Scientist: The target is a DUF6292 family protein from Pseudonocardia.

Target sequence: MSTPTRVPRSRQPVLPPSESVDDRSIPNQRSRAIPRPAQTTQPVDSEEHILVLGYVSAVAYRLNQRGFMARQLHAQPSESRALWGELTLHRGDVPSDEWAPARLRWDQNTGWSATLLPGGLDGDERLAVSRYLPAQLVAAPDTVAHFVAALHADSNTVWASSSLRPPRRADRRLLVLQLARFALPEPW

Starting minibinder: DYKKLLRRMALELEEIEDDDELIRKARELYQFLFDAIFPGSEDEEAREEALAENAEDMSEEELEAFDALAEIVINVRRRIRRRRR

In silico complex, binder last:
């Protein structure tokens, strides 16, 4: 009873990570004269915010390819046990009387959600509306980018829900593994 | 034995200086371990969904391997971030 049939999805990771939203320039390989073996292999407790930031960065990469200019990426503080991440969307072609995605949030309980404001990012926060991605908790970055594009085209799109999804609780270890799949930068 | 494999592969990753090669190898390691634990389907998305649906059936050894793999990914991201400082 645990083997449902699933239609495959095709994805193409394509662009180099050189235009990420943080101060992440491609380093010169020779900036360090001599590598030191094993100096950085020690495990570090509770560094899950690094995985969340990586996942949010992967989503931002796909959003940027679609012209949404994802900015201000961050994840929960390192001392927080809650897993969440956020980013802002900068797009200037939204009429001031239309609701458009201004921010995205991911968290461990609800997955992805968008905050829609009239005119987008600069809109009146008192008029904010939330829309939710009805997909698995750790949706593929391209799925999230499609969700945003659909909301941009139609704030009432059928691909978004106005209600919180029931949480699909995976073991935290498995949630972290799903984040780890997407947390590596896209190859160029 | 997943623990020995993961330790060896983590040491190999530490010797890679090129960031793109490091990322590629880490992604290959993730895929190799995932395929070993969930053999069968070639559809990556279906296997990721199977992982989410079958968590209760996994052994502690398999869960420990996932923890180790997540730590490897964390260390890769740290190494890349340090080079930007």
């Amino acid at each position: 009873m645990s083997t449902p049939t699933r239609v495959p999805r095709s994805r193409q990771p394509v662009l180099p990570p050189s235009e990420s939203v943080d101060d992440r320039s491609i380093p010169n390989q020779r900036s360090r004269a001599i590598p030191r073996p094993a100096q950085t292999t020690q495990p570090v407790d509770s560094e899950e915010h690094i995985l969340v930031l990586g996942y949010v960065s992967a989503v931002a990469y796909r959003l940027n390819q679609r012209g949404f200019m994802a900015r201000q990426l961050h994840a929960q503080p390192s001392e927080s046990r809650a897993l969440w991440g956020e980013l802002t969307l900068h797009r200037g072609d939204v009429p001031s009387d239309e609701w458009a995605p201004a921010r995205l949030r991911w968290d461990q309980n609800t997955g992805w959600s968008a905050t829609l404001l009239p005119g987008g990012l600069d809109g009146d926060e008192r008029l904010a509306v939330s829309r939710y991605l009805p997909a698995q908790l750790v949706a593929a970055p391209d799925t999230v980018a499609h969700f945003v594009a659909a909301l941009h085209a139609d704030s009432n799109t059928v691909w978004a829900s106005s209600s919180l999804r029931p949480p699909r609780r995976a073991d935290r270890r498995l949630l972290v593994l799903q984040l780890a799949r997407f947390a590596l930068p896209e190859p160029w | 034995d997943y623990k020995k494999l993961l330790r060896r592969m983590a040491l190999e990753l530490e010797e890679i200086e090129d960031d793109d090669e490091l990322i590629r190898k880490a992604r290959e390691l993730y895929q190799f371990l995932f395929d070993a634990i969930f053999p069968g389907s070639e559809d990556e998305e279906a296997r990721e969904e199977a992982l989410a649906e079958n968590a209760e059936d996994m052994s502690e050894e398999e869960l420990e391997a996932f923890d180790a793999l997540a730590e490897i990914v964390i260390n890769v991201r740290r190494r890349i971030r340090r080079r930007r400082r």

Colleague: All structures and binding outcomes here are computed predictions, not measurements.

Scientist: Should E53A+R77K go into the affinity-maturation round?

Colleague: No; predicted binding falls sharply, so the starting design stays. The binder's Glu53, in helix 3, has no steady contact. Its Arg77, in helix 4, lies against the target's Ile50, Gly54 and Ala183 and hydrogen-bonds to the Ala183 backbone. The variant cannot be placed reliably, perhaps because lysine lacks arginine's reach, though the pairing leaves that open.

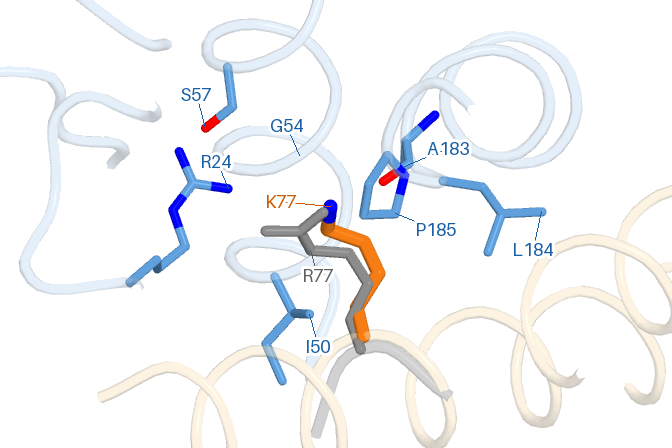
R77K laid onto the earlier pose near the target's Ile50, Gly54 and Ala183, with the old side chain gray, the new orange and target residues blue. Each close-up shows one of several predicted models, with close polar atoms joined by dashes; the text goes by what most predictions agree on, which may be fewer bonds.

Scientist: Does M58F bind better or worse?

Colleague: Better, by prediction, and it becomes the working design. In the binder's loop before helix 4, Met58 only grazes the target's Leu174, whereas Phe58 rests against it. The broad ring probably covers that hydrophobic side chain more fully. The binder's Glu48 also gains a backbone hydrogen bond with the target's Gln178.

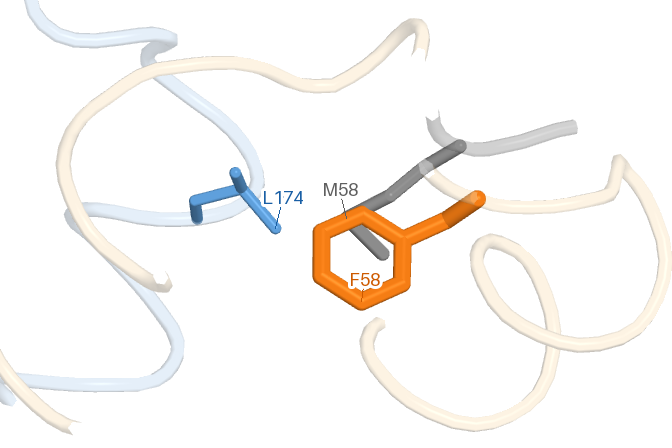
M58F beside the target's Leu174.

Scientist: Does D1S lose or gain affinity?

Colleague: Neither, as modelled, so Asp1 stays. At the binder's N-terminus, neither aspartate nor serine makes steady contact with the target.

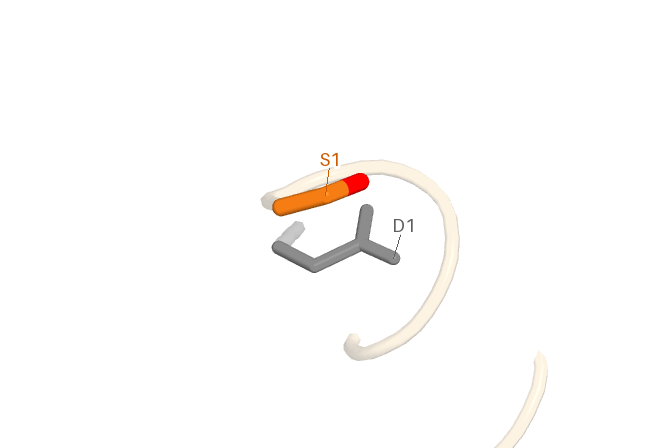
D1S, with no target residue close enough to draw.

Scientist: Would F58L+E60P lose grip on the target?

Colleague: Yes, its predicted grip loosens, and we leave it behind. The binder's smaller Leu58 no longer holds the target's Leu174. In helix 4, Pro60 gives up Glu60's faint contact with the target's Arg173. Either loss could matter.

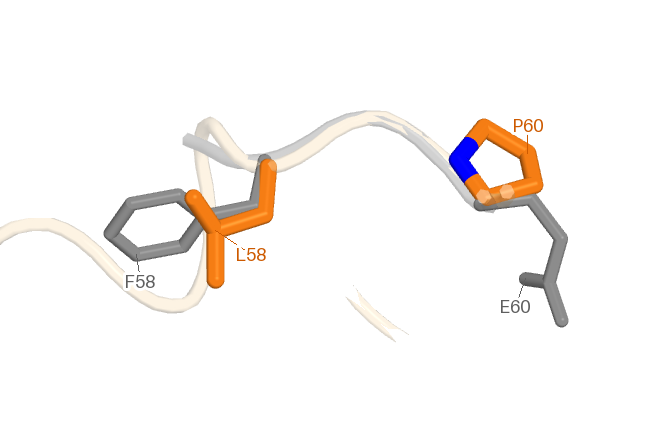
F58L+E60P, with the old binder laid onto the new pose and no target residue nearby.

Scientist: Does E44D+L51M weaken the interaction?

Colleague: No, the computed interaction is essentially unaffected, and the working design stands. Both substitutions, in binder helix 3, conserve the chemistry. Asp44 keeps Glu44's salt bridge to the target's Arg181, and Met51, like Leu51, meets the target's Leu174, Leu177 and Gln178.

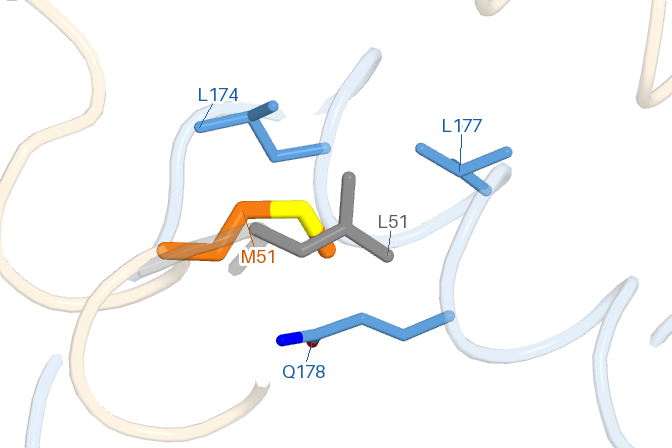
L51M with the target's Leu174, Leu177 and Gln178.

Scientist: Should R77E go forward?

Colleague: No; it seems to undermine predicted binding severely, leaving no trustworthy pose. Glutamate cannot donate the hydrogen bond that the binder's Arg77 gives the target's Ala183 backbone. With the lysine variant also faring badly, I infer that arginine's length and guanidinium group matter beyond positive charge.

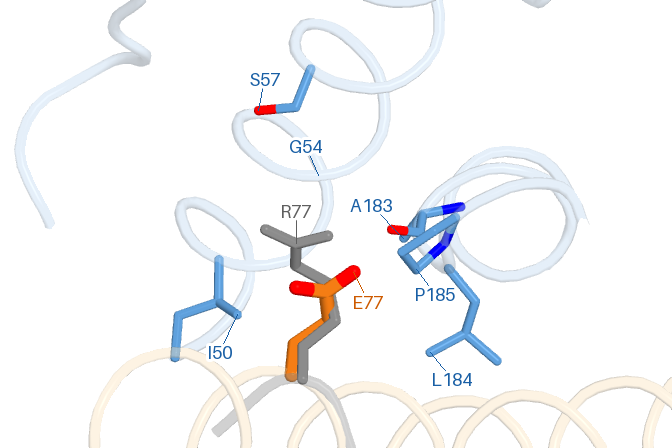
R77E near the target's Ile50, Gly54 and Ala183.

Scientist: Is V76I better or worse than the working design?

Colleague: About the same in predicted binding, so Val76 remains. Either branched side chain in binder helix 4 touches the target's Leu184, and the extra carbon apparently adds little. The binder's Asp67 loses its packing against the target's Arg173.

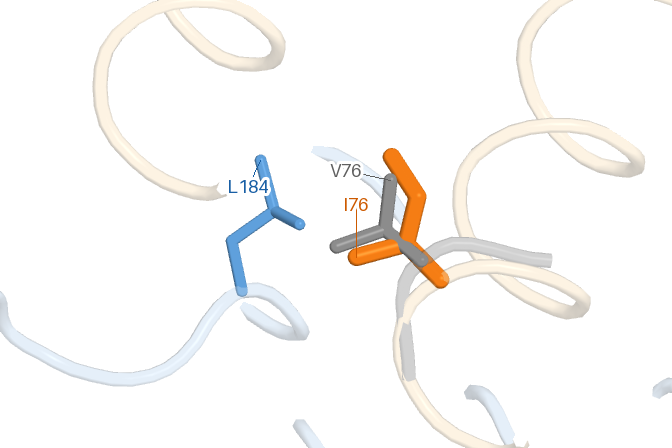
V76I beside the target's Leu184.

Scientist: Does E44W+L51W gain or lose affinity?

Colleague: It loses predicted affinity and is dropped. The binder's Trp44 merely brushes the target's Arg181, without the salt bridge. Its Trp51 keeps the target's Leu174 and Leu177 but loses Gln178. The binder shifts, and its Glu48 loses the backbone hydrogen bond to Gln178. Added bulk, lost charge or both could be responsible.

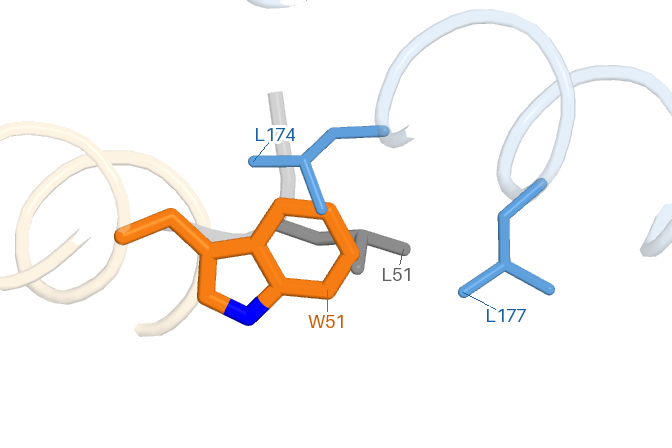
L51W near the target's Leu174 and Leu177, with the old binder laid onto the new pose.

Scientist: Would F66V loosen the binder's grip?

Colleague: Yes, the predicted grip loosens, so Phe66 stays. From binder helix 4, its ring spans the target's Leu174 and Leu177, while valine touches Arg173 and Leu177. The binder's Phe34, Phe38 and Leu63 pick up contacts with those leucines, but apparently cannot replace the ring.

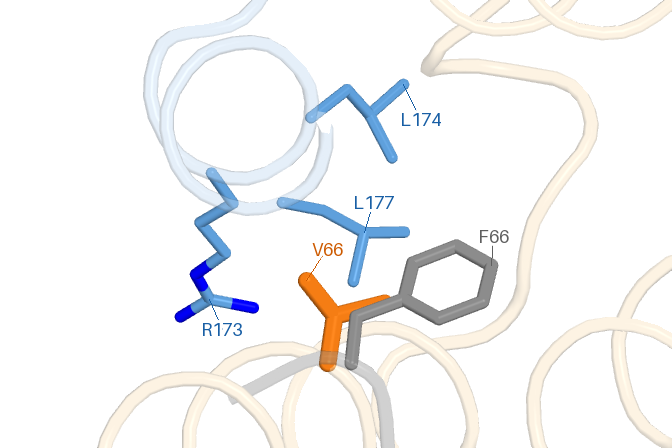
F66V among the target's Arg173, Leu174 and Leu177.

Scientist: Does M9R+E53A weaken the interaction?

Colleague: No, the predicted interaction tightens, making this the working design. Binder position 9, in helix 1, has no steady target contact either way. Ala53 now just reaches the target's Leu174, and the pose shifts. These contacts hardly explain the gain, and neither substitution can claim it alone. It does suggest that R77K caused the trouble in E53A+R77K.

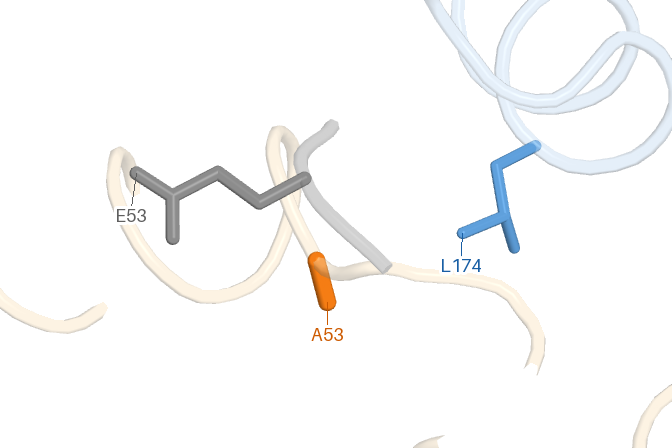
E53A near the target's Leu174, with the old binder laid onto the new pose.

Scientist: Should L63N+F66Y go into affinity maturation?

Colleague: No; computed binding deteriorates greatly, with no dependable pose. In binder helix 4, Leu63 lies against the target's Arg173, and Phe66 against its Leu174 and Leu177. Both substitutions bring polar groups to this largely greasy patch, where burying them is probably costly.

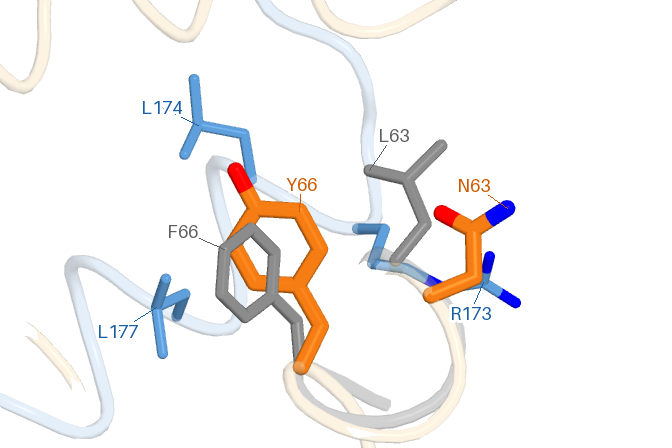
L63N+F66Y near the target's Arg173, Leu174 and Leu177.

Scientist: Would E60D+L63E bind better or worse if I ordered it?

Colleague: Far worse, by prediction, so the working design holds. The binder's Glu63 forms a salt bridge with the target's Arg173, but the shorter Asp60 loses the one Glu60 made. The pose shifts, and the binder's Phe58 and Phe66 both leave the target's Leu174. The relocated salt bridge apparently cannot make up for that hydrophobic cover.

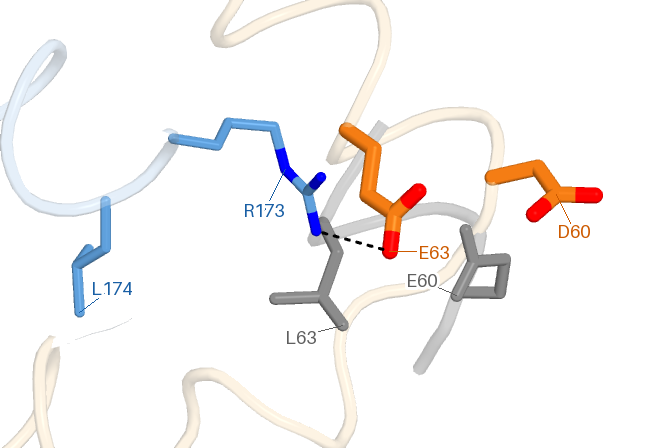
E60D+L63E near the target's Arg173 and Leu174.

Scientist: How does R27L+E71I compare in affinity?

Colleague: Neither gain nor loss is predicted, and it isn't kept. In binder helix 2, Leu27 still touches the target's Leu184 but lacks Arg27's hydrogen bonds to the Leu184 and Pro185 backbone. In helix 4, Ile71 reaches the target's Val44, where Glu71 had no steady contact. The pose shifts, and the binder's Asp20 meets the target's Pro187 and Trp188. Gains and losses may cancel.

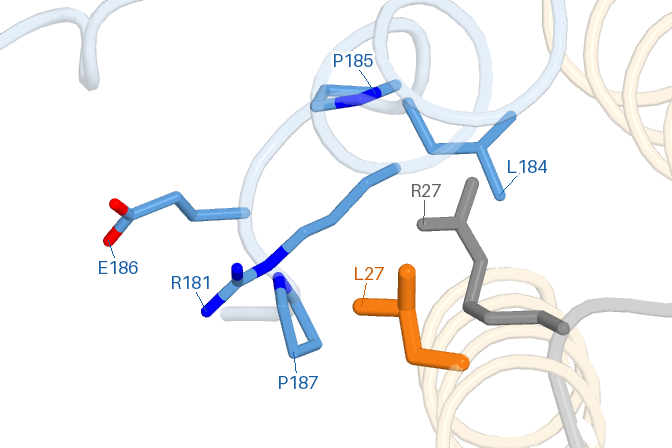
R27L near the target's Leu184 and Pro185.

Scientist: Would E14V lose grip?

Colleague: Yes, its modelled grip loosens greatly, so Glu14 stays. Neither residue, in binder helix 1, makes steady target contact, yet the pose moves. The contacts don't explain this; valine's poor helix propensity might disturb the binder's fold.

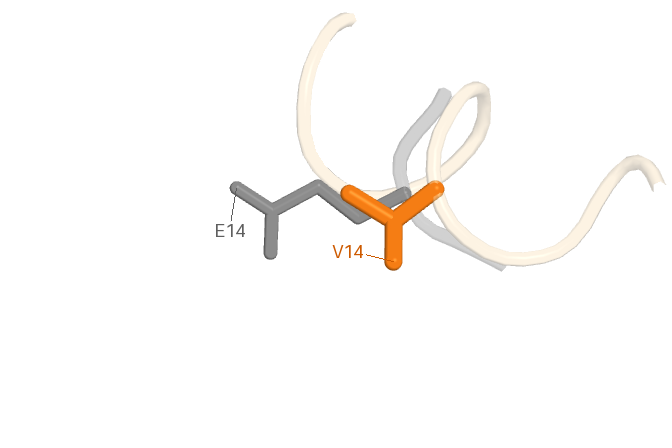
E14V, with the old binder laid onto the new pose and no target residue nearby.

Scientist: Does F58L+V76F weaken the interaction?

Colleague: Yes, drastically in the prediction, and it is discarded without a reliable pose. The binder gives up the Phe58 ring that covers the target's Leu174, while a ring replacing Val76 may crowd the target's Leu184. Both variants containing F58L fare poorly, but neither isolates it.

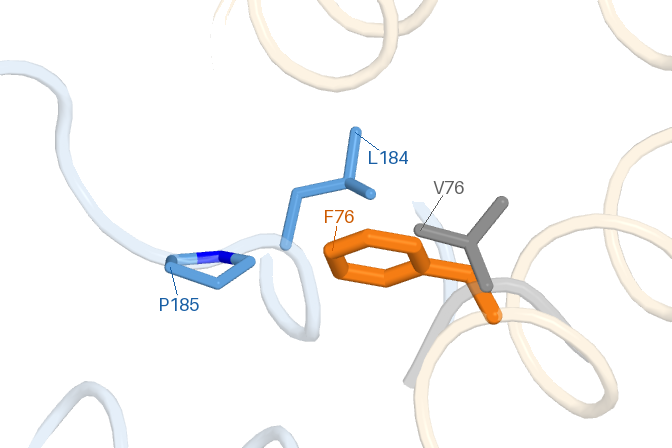
V76F near the target's Leu184 and Pro185.

Scientist: Should E48F go forward?

Colleague: Yes; it boosts predicted binding and becomes the working design. In binder helix 3, Glu48 by now only skims the target's Gln136. Phe48 lies against the target's Gln178 and Arg181, with a backbone hydrogen bond to Gln178. Their long side chains plausibly offer the ring a surface to rest on. The pose shifts, bringing the binder's Glu49 against Gln136.

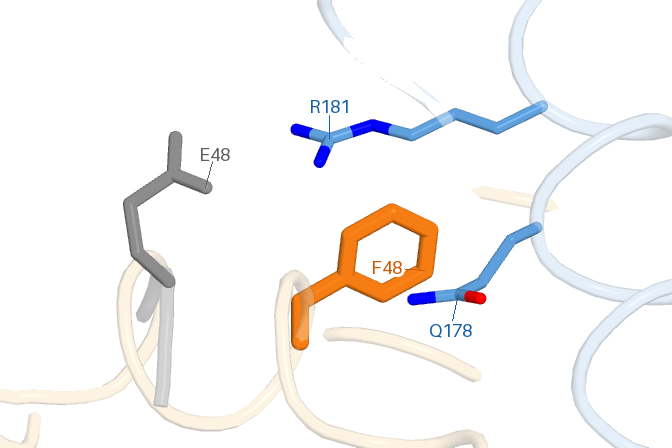
E48F near the target's Gln178 and Arg181, with the old binder laid onto the new pose.

Scientist: Does E44M bind better or worse?

Colleague: Worse; predicted binding drops, so Glu44 stays. That binder residue now has no steady contact, whereas Met44 reaches the target's Trp188. But the pose shifts: the binder's Arg27 and Phe48 lose their hydrogen bonds with the target's Leu184 and Gln178, and Glu49 leaves Gln136. Those losses seem to outweigh the new contacts.

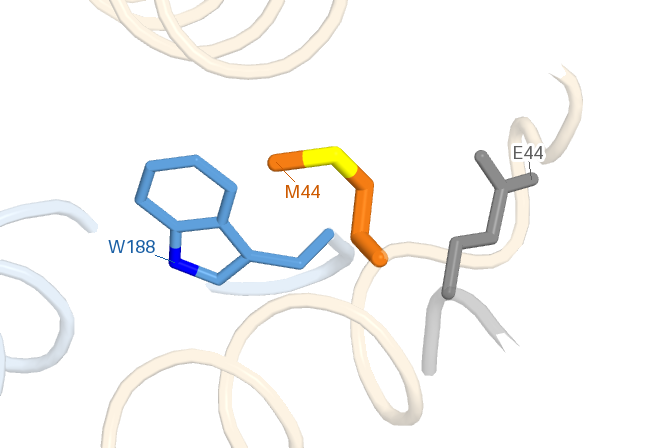
E44M near the target's Trp188, with the old binder laid onto the new pose.

Scientist: Which design is best overall?

Colleague: The one carrying M9R+E48F+E53A+M58F. It is predicted to bind far better than the starting design, with a confidently modelled interface.

Final sequence: DYKKLLRRRALELEEIEDDDELIRKARELYQFLFDAIFPGSEDEEARFEALAANAEDFSEEELEAFDALAEIVINVRRRIRRRRR

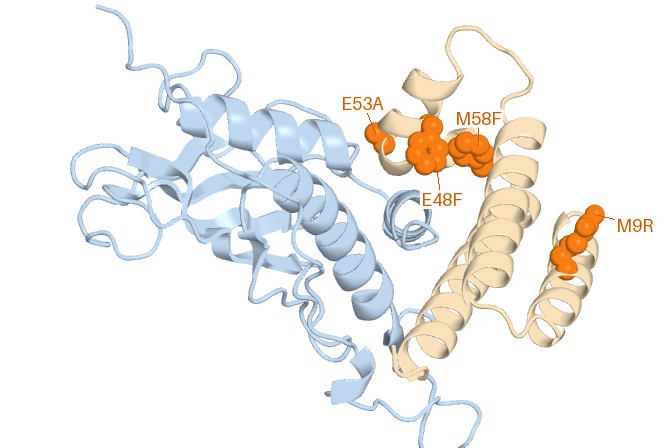
The final complex, with the target pale blue, the binder pale orange and side chains differing from the start as orange spheres.

Scientist: What does this target want from a binder?

Colleague: The predictions favor hydrophobic cover for the target's Leu174 and Leu177, from the binder's Phe58, Leu63 and Phe66, and a ring at binder position 48 against the target's Gln178 and Arg181. They favor arginine at binder position 77 for the target's Ala183 backbone, and valine or isoleucine at 76 beside its Leu184.

Around these, the binder's Glu45, Glu60 and Asp67 pair with the target's Arg181 and Arg173, and its Arg78 with the target's Glu47. The binder's Tyr30, Leu69, Val73 and Ile74 also pack into the interface, though no variant tests them.

The predictions disfavor replacing the binder's Arg77, shrinking Phe66 or putting valine at 14. From paired substitutions, and so less certainly, they disfavor polar groups at 63 and 66, leucine at 58, and large rings at 44, 51 and 76. A new contact is not expected to help if it displaces better ones.